# Fitting a nanobody to aspartate racemase

A serine in a surface loop of aspartate racemase lies where two loops of this nanobody meet, with residues from both CDR2 and CDR3 resting against it. Around it, the site takes in neighbouring loops and the sides of nearby helices. Every structure and outcome described here is computed, and none comes from a binding measurement.

Target sequence: MIEETAKETRKGIPQIRKVGLLASIGVYKTKIYHRHFKKFNIEVISPGEKDKEEVMKVIYAIKAGDLSEEIKRNILKIAQKLIDKGAEAIIAGCTEIPLILKEGDVSVPIIDPTQILAKVAVQKAKI

Starting nanobody: QVQLQESGGGLVQAGGSLRLSCAASGSSIKDKAMGWYRQAPGKEREFVAAINRFGLTNYADSVKGRFTISRDNAKNTVYLQMNSLKPEDTAVYYCAVFRRVPEGLLYWGQGTQVTVSS

Computed backbone of the complex, before any changes:
């Protein structure tokens, strides 16, 4: 999944060098996105430690059914900080993020690893 | 399916201004993020500016304060106002629709040439 995500990102965005990651704290600790994207000359930038906690709060709020404008504003603020640091795309690094962060909500492309994996799996299953 | 047509390019002296237009057809851009990229001869295409569906903008450092991206959803059109042009701004300028899915994270227009003479 992650390596295919990095490959498709390299193909799809000219000269992309930096992407921002919105994910759970566990995902940040593993650095799995950072390692795989580095193979394609793409730096993955993470939120600051306090903002990682805010992303977790947004994830848990979404799991509890909270899709309010407040929760959306909170995640958009963090996404914008990543963009201000040079992120040229945002990775929706868990399945909750796409429920509230929609295409067009930010001024960079949104990369959805689960949609990439599903498409690759369908292509490989075709005879 | 969206079609993008850029216009407004041309030859201009350094310090001058141009306004690029990107007319979209085939589908609405009102809920899409849109952007401008440029490609100078012998170089890779590079980001210039983007605007989300709410009007929030993002600019490359090399153009901040000189270029302004805007949108008119009623006309299904995005603009790039380019002021204080420099010879380094010489490039083909491409309009793009930002997508989310791997079929193409960016969908490109045809491009319009901008040439800035010294």
């Amino acid at each position: 999944m992650i390596e295919e995500t990095a490959k498709e990102t390299r193909k799809g965005i000219p000269q992309i060098r930096k992407v921002g990651l919105l994910a759970s704290i566990g995902v940040y600790k593993t650095k799995i996105y950072h390692r795989h994207f580095k193979k394609f000359n793409i730096e993955v930038i993470s939120p600051g430690e306090k903002d990682k906690e805010e992303v977790m709060k947004v994830i848990y709020a979404i799991k509890a059914g909270d899709l309010s404008e407040e929760i959306k504003r909170n995640i958009l603020k963090i996404a914008q900080k990543l963009i201000d640091k040079g992120a040229e795309a945002i990775i929706a690094g868990c399945t909750e993020i796409p429920l509230i962060l929609k295409e067009g909500d930010v001024s960079v492309p949104i990369i959805d690893p689960t949609q990439i994996l599903a498409k690759v799996a369908v292509q490989k299953a075709k005879i | 399916q969206v079609q993008l047509q850029e216009s407004g390019g041309g030859l201009v002296q350094a310090g001058g201004s141009l306004r690029l237009s990107c007319a979209a057809s085939g589908s609405s851009i009102k809920d899409k993020a849109m952007g401008w990229y440029r490609q100078a001869p012998g170089k890779e295409r590079e980001f210039v500016a983007a605007i989300n569906r709410f009007g929030l903008t993002n600019y490359a450092d090399s153009v901040k304060g000189r270029f302004t991206i805007s949108r008119d959803n009623a006309k299904n059109t995005v603009y790039l106002q380019m002021n204080s042009l420099k010879p380094e701004d010489t490039a083909v300028y491409y309009c793009a629709v930002f997508r989310r899915v791997p079929e193409g994270l960016l969908y490109w227009g045809q491009g319009t040439q901008v040439t800035v003479s010294s």

Numbering runs sequentially along each chain and follows no antibody scheme. The serine is target S107. At the start, the binder's CDR2 lies along target G104 to S107, its CDR3 reaches from that loop to I13, I111 and K119, and its framework meets P14 and Q15. Each step makes substitutions in the template, the best design up to that point, and is judged against it. Substitutions always refer to the binder.

## Step 1: N58S/R99F

Binder N58, in CDR2, rests against target I83, while R99, in CDR3, only grazes target E103, P109 and I110. Assessing N58S/R99F suggests much poorer binding, and the template stays.

The variant cannot be placed reliably on the target, so there are no new contacts to read. Either the shorter serine or the exchange of a flexible charge for an aromatic ring could be responsible.

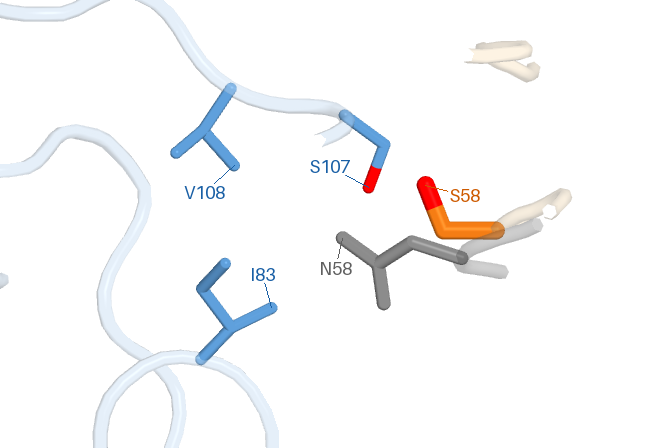
N58S is shown near target I83, S107 and V108, with the old side chain gray, the new one orange and target residues blue. Here and below, any dashes link polar atoms that lie close in one sampled model; the description keeps to bonds found in a majority of the models.

## Step 2: A50L

Binder A50, in CDR2, sets its methyl group against target S107. The substitution seems to hurt predicted binding badly and is dropped.

Again no dependable pose emerges. This time there is only one change, and the likely explanation is that leucine needs more room than the space beside S107 offers.

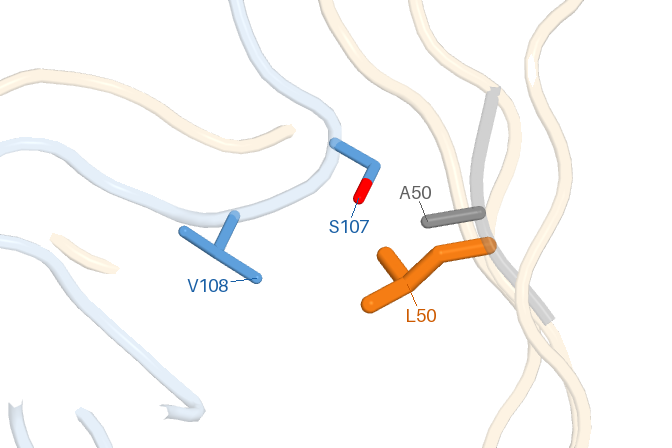
A50L is shown beside target S107 and V108.

## Step 3: V101I/L106I

In CDR3, binder V101 just brushes target Q115, and L106 lies against target I13. With V101I/L106I applied, binding should strengthen, and the variant becomes the template.

I101 now presses against target E8, Q115, I116 and K119, while I106 keeps the contact with I13. Binder R100 also gains a backbone hydrogen bond to target E103. Isoleucine's extra carbon plausibly lets position 101 reach the helices, though neither substitution is tested alone.

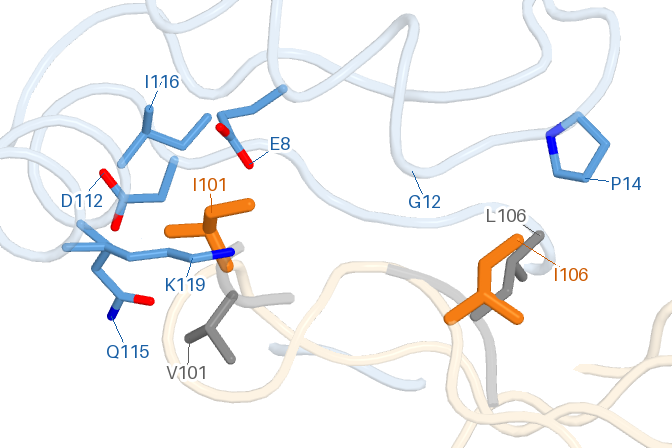
V101I/L106I is shown among target residues including E8, Q115, I116 and K119.

## Step 4: L56I/L105F

Binder L56, in CDR2, skims target Q80 and S107, and L105, in CDR3, sits on target I13 and I111. The L56I/L105F variant shows better predicted binding, and both substitutions are carried forward.

I56 remains as peripheral as the leucine was. F105 keeps I13 and I111 and adds target E8, G12 and I116, while binder P102 picks up contact with target K119. A broad ring should suit this largely nonpolar patch, where glycine leaves room for a close approach. The contacts point toward F105, but the gain belongs to the pair.

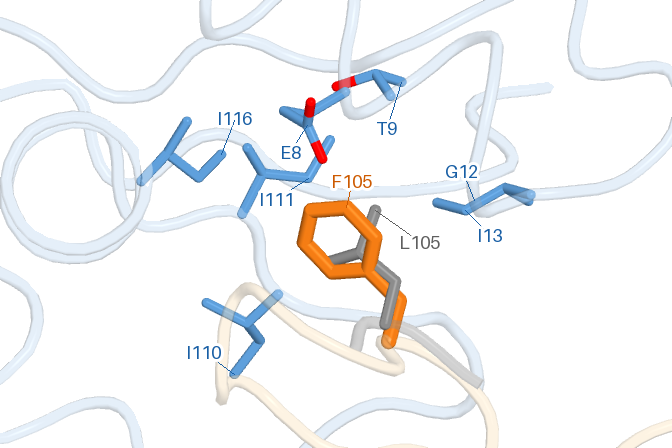
L105F is shown with target E8, G12, I13, I111 and I116.

## Step 5: N52A

Binder N52, in CDR2, hydrogen bonds to the backbone of target D105 and lies along D105, V106 and S107. For this binder, N52A is predicted to be roughly neutral, so the template is kept.

Alanine still touches V106 and S107 but gives up the hydrogen bond, and binder R45 loses its backbone hydrogen bond to target Q15. The asparagine's bond may be worth little because water can satisfy the same groups.

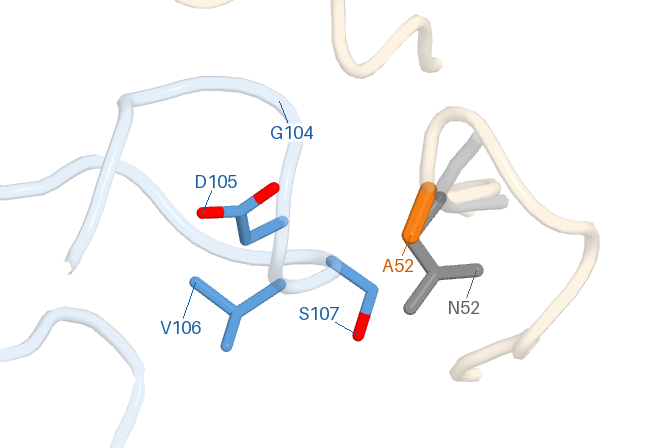
N52A is shown along target G104 to S107.

## Step 6: R53S

Binder R53, in CDR2, forms a salt bridge with target D105, leans on G104 and shares a backbone-to-backbone hydrogen bond with it. It also sits near the like charge of target K72. Modelling R53S suggests essentially unchanged binding, and R53 stays.

Serine keeps both G104 interactions and adds a hydrogen bond to that residue's backbone, while binder F54 settles against D105. These gains, with relief from K72, may offset the lost salt bridge.

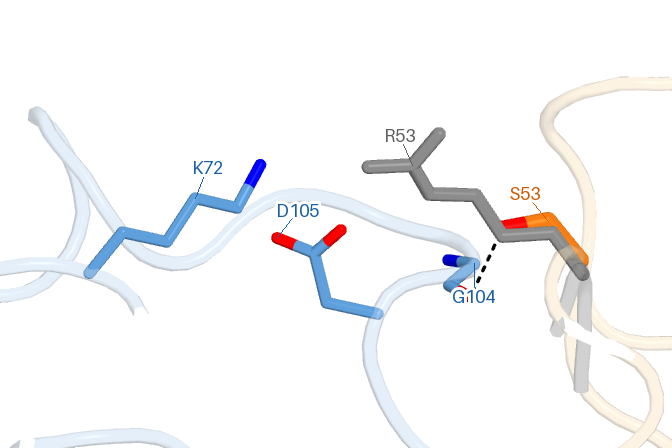
R53S is shown near target K72, G104 and D105.

## Step 7: N52K/E103G

Binder N52 lies along target D105 to S107, and the binder's own E103, in CDR3, rests on target K119. This pair seems to damage predicted binding severely and is discarded.

No trustworthy pose is found. Since alanine is tolerated at 52, losing the asparagine is an unlikely explanation by itself. Lysine may crowd the target loop, or glycine may loosen CDR3.

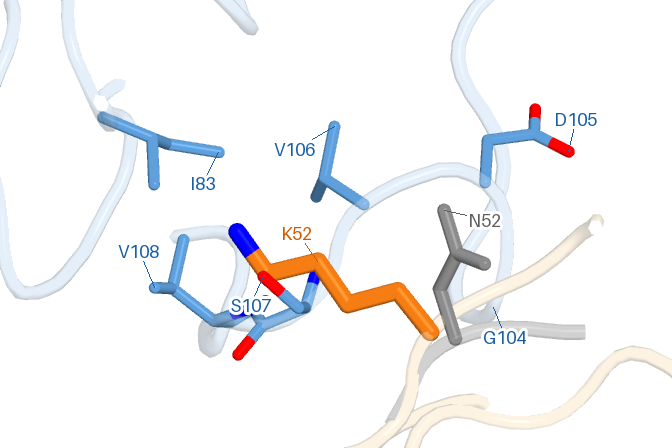
N52K is laid onto the earlier design's pose, near target I83 and G104 to V108.

## Step 8: P102E/I106A

In CDR3, binder P102 touches target Q115, I116 and K119, and I106 covers target I13. When P102E/I106A is applied, binding should weaken sharply, so the template stands.

E102 keeps the proline's partners and adds a backbone hydrogen bond to K119, but A106 has no lasting contact. Binder I101 now reaches target I13 and I111, and N58 meets I83. Meanwhile, binder K32 loses its salt bridge to target E103, Y37 leaves P14, and E44 loses its backbone hydrogen bond to Q15. Removing bulk from I13 may unsettle the whole fit, although the glutamate could contribute too.

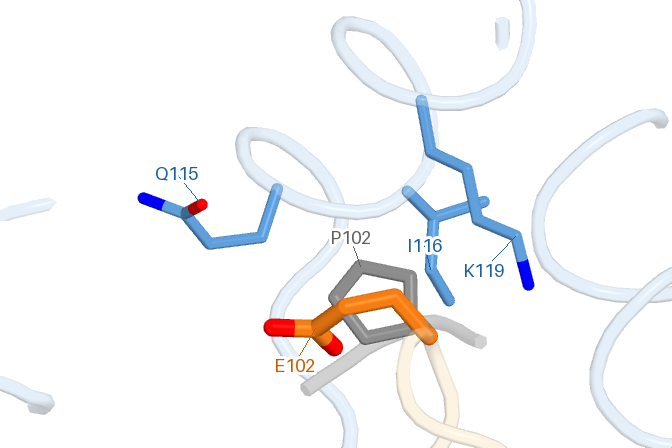
P102E is shown beside target Q115, I116 and K119.

## Step 9: I51L/R99G

Binder I51, in CDR2, makes no consistent target contact, and R99 only grazes target E103 and I110. The I51L/R99G variant shows far poorer predicted binding and is set aside.

L51 brushes target S107, G99 brushes E103 and P109, and binder F105 gains T9. Binder E44 and R45 lose their backbone hydrogen bonds to target Q15, and R100 loses its bond to the backbone of target L101. The substituted residues' own contacts do not explain so large a drop. They may instead help hold the loops in shape.

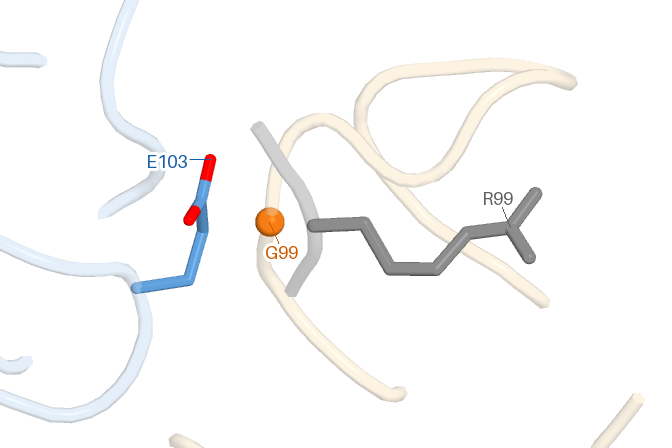
R99G is shown near target E103.

## Step 10: D31T/A50N

Binder D31, in CDR1, lightly touches target E103 and G104, while A50 sits against S107. For this binder, D31T/A50N is expected to hinder binding, and it is not adopted.

T31 stays marginal. N50 hydrogen bonds to both the side chain and the backbone of S107, and binder A33 and N58 also engage that serine, but R100 loses its backbone hydrogen bond to target E103. More hydrogen bonds need not mean a better design. As with leucine, extra size at 50 may be the problem, though T31 cannot be excluded.

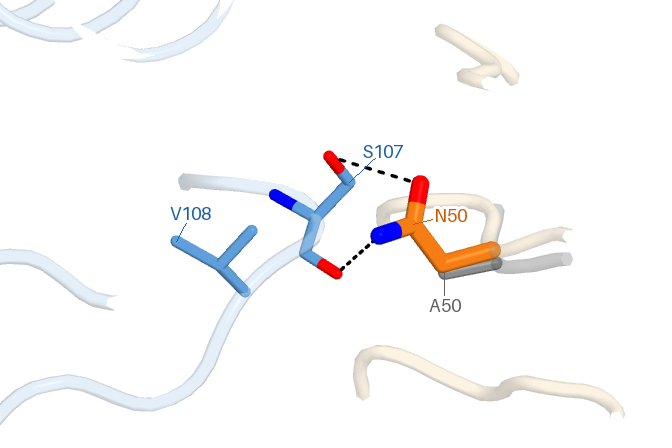
A50N is shown beside target S107 and V108.

## Step 11: R100A

Binder R100, in CDR3, hydrogen bonds to the backbones of target P98 and L101, makes a backbone hydrogen bond to target E103 and lies against I110 and D112. The like charge of target K102 is close by. Evaluating R100A suggests about the same binding, and the template is unchanged.

Alanine retains only the backbone bond to E103. The arginine's contacts may do little more than pay for immobilizing a long side chain beside another positive charge.

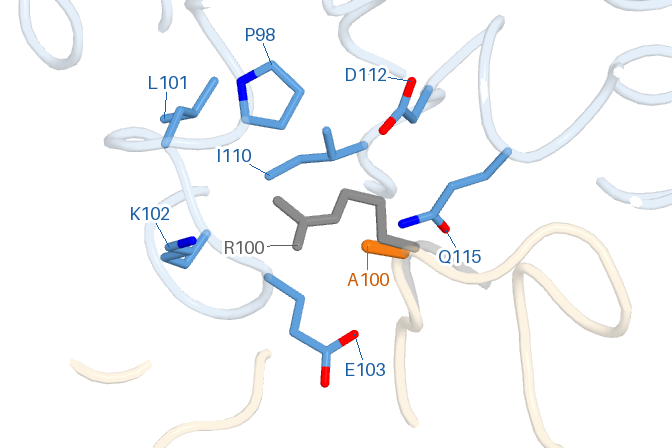
R100A is shown with target P98, L101, K102, E103, I110 and D112.

## Step 12: D31E/F105Q

Binder D31 skims target E103 and G104, whereas F105 spreads over target E8, G12, I13, I111 and I116. The pair seems to hurt predicted binding greatly and is left behind.

E31 remains at the edge, and Q105 holds no stable contact. Binder Y37, E44 and R45 lose interactions with target P14 and Q15. New contacts, from binder N58 to target I83, I101 to G12 and a salt bridge from R100 to D112, do not compensate. The likeliest cause is that a polar amide cannot replace a ring on this nonpolar patch, though E31 is not tested separately.

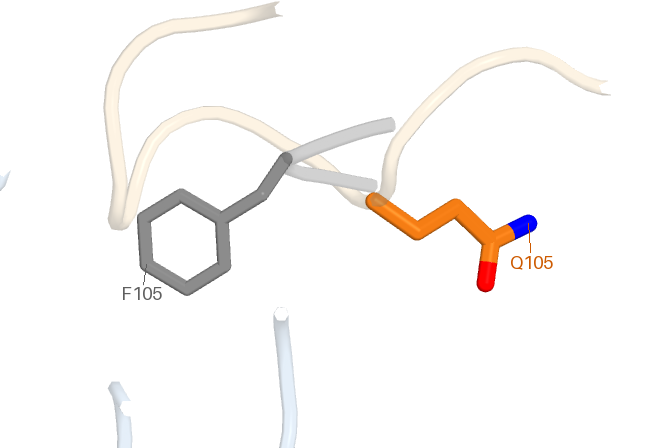
F105Q is shown with the old binder laid onto the new pose, and no target residue is close enough to draw.

## Step 13: D31M/R100K

Binder D31 has its slight contact with target E103 and G104, and R100 has its network spanning target P98 to D112. With D31M/R100K applied, binding should persist much as before, so the template remains.

M31 is just as peripheral, and K100 merely grazes target E103 and I110. Together with R100A, this implies that the arginine's network is dispensable. Position 31 evidently can do without its charge as well.

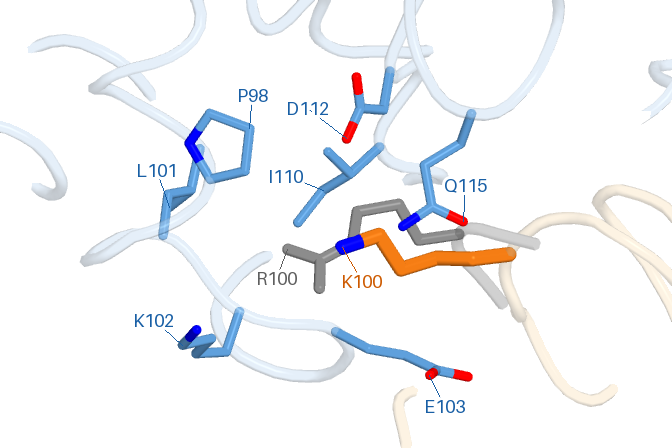
R100K is shown with target P98, L101, K102, E103, I110 and D112.

## Step 14: D31N/I51P

Binder D31 sits at the fringe of target E103 and G104, and I51 has no regular partner on the target. The D31N/I51P variant shows much poorer predicted binding and is rejected.

It yields no credible pose. Given that methionine is tolerated at 31 in step 13, proline is the stronger suspect. It lacks a backbone NH and could distort the strand leading into CDR2.

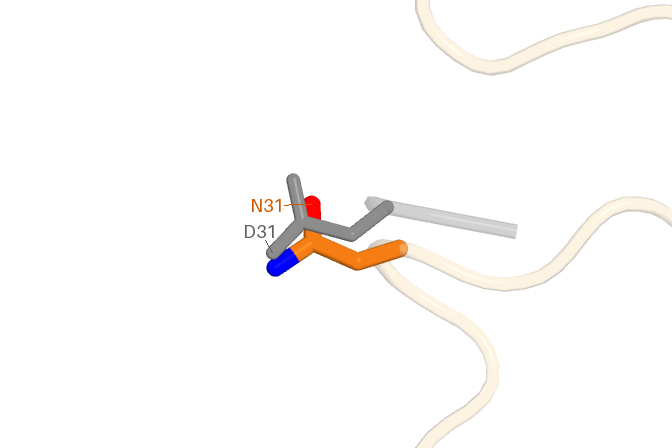
D31N is shown with no target residue close enough to draw.

## Step 15: P102I

Binder P102 rests against target Q115, I116 and K119. For this binder, P102I is predicted to help binding, and it enters the template.

I102 lies against target A118 and K119, while binder R100 gains Q115 and F105 gains T9. The design improves despite losing the salt bridge from binder K32 to target E103 and the hydrogen bonds from R100 to target L101 and E103. This single change suggests that nonpolar contact along the helix, perhaps aided by a freer backbone, outweighs those polar links.

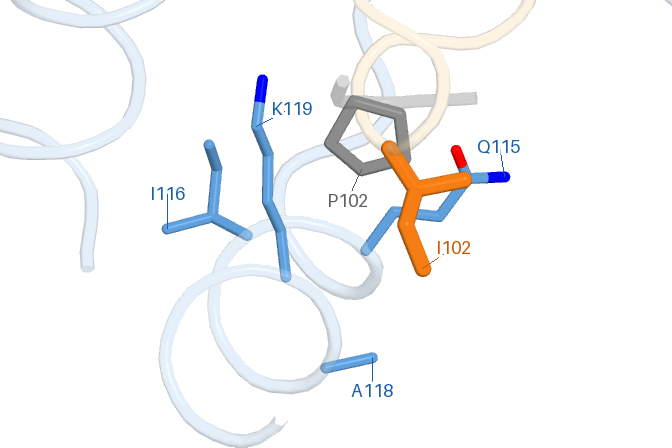
P102I is shown against target Q115, I116, A118 and K119.

## Step 16: I51A/I102P

In the current template, binder I51 brushes target S107, and I102 sits on target A118 and K119. Modelling I51A/I102P suggests poorer binding, so both isoleucines stay.

A51 still brushes S107, and P102 makes only a backbone hydrogen bond to K119. The polar links lost in step 15 return, but binder R100 leaves target Q115, I101 leaves E8 and F105 leaves T9. This largely reverses the previous step and supports its reading, though A51 may share the cost.

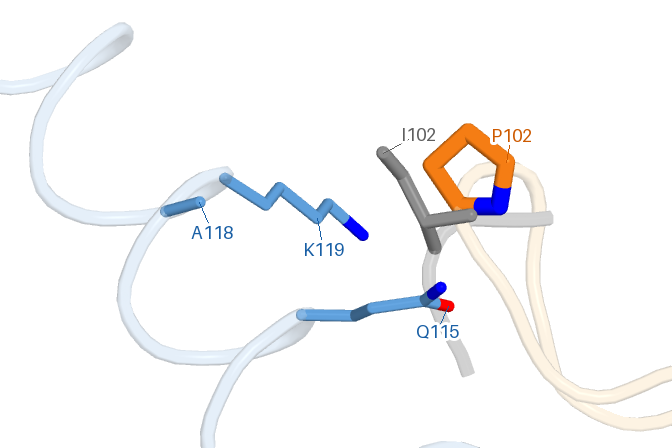
I102P is shown near target Q115, A118 and K119.

## Step 17: I101L/F105I

Binder I101 contacts target E8, Q115 and I116 and makes a backbone hydrogen bond to K119, while F105 covers target T9, G12, I13 and I111. The pair seems to hurt predicted binding and is not kept.

L101 only grazes Q115, and I105 touches just I13 and P109. Binder K32 regains its salt bridge to target E103. Both replacements are hydrophobic, so the loss probably reflects shape and reach, at one position or both.

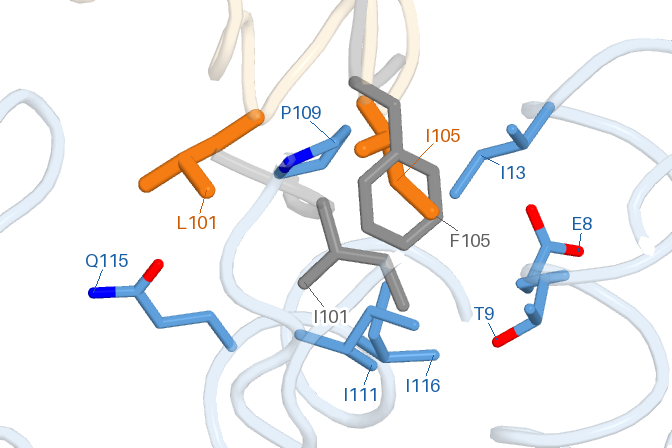
I101L/F105I is shown among target E8, T9, I13, P109, I111, Q115 and I116.

## What this target wants

The best design is the template from step 15, carrying L56I/V101I/P102I/L105F/L106I. It is predicted to bind far better than the start, with a confidently modelled interface.

Final nanobody: QVQLQESGGGLVQAGGSLRLSCAASGSSIKDKAMGWYRQAPGKEREFVAAINRFGITNYADSVKGRFTISRDNAKNTVYLQMNSLKPEDTAVYYCAVFRRIIEGFIYWGQGTQVTVSS

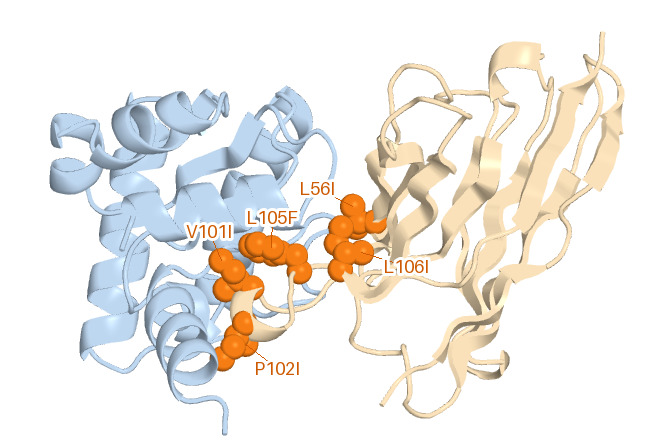
The final complex is shown with the target pale blue, the binder pale orange and the side chains that differ from the start as orange spheres.

The predictions favor a hydrophobic, well-fitted CDR3. That means isoleucine at binder 101 against target E8, Q115 and I116, isoleucine at 102 against A118 and K119, an aromatic ring at 105 over T9, G12, I13 and I111, and a branched aliphatic residue at 106 on I13. Only the gain at 102 is isolated by a single substitution. Binder F98 on target S107 to P109, and the framework residues Y37, E44, R45 and W108 around P14 and Q15, complete the interface but are never varied.

Beside target S107, the predictions favor a small alanine at binder 50. The polar side chains at 52, 53 and 100 can each be trimmed with little predicted effect, so their hydrogen bonds and charges appear secondary.

The changes to avoid are extra bulk at 50 and, on the evidence of paired substitutions, a polar residue at 105 or a truncated one at 106. Binder I51 and R99 are also safest left alone, since every variant that alters either is predicted to bind less well, even though both hardly reach the target.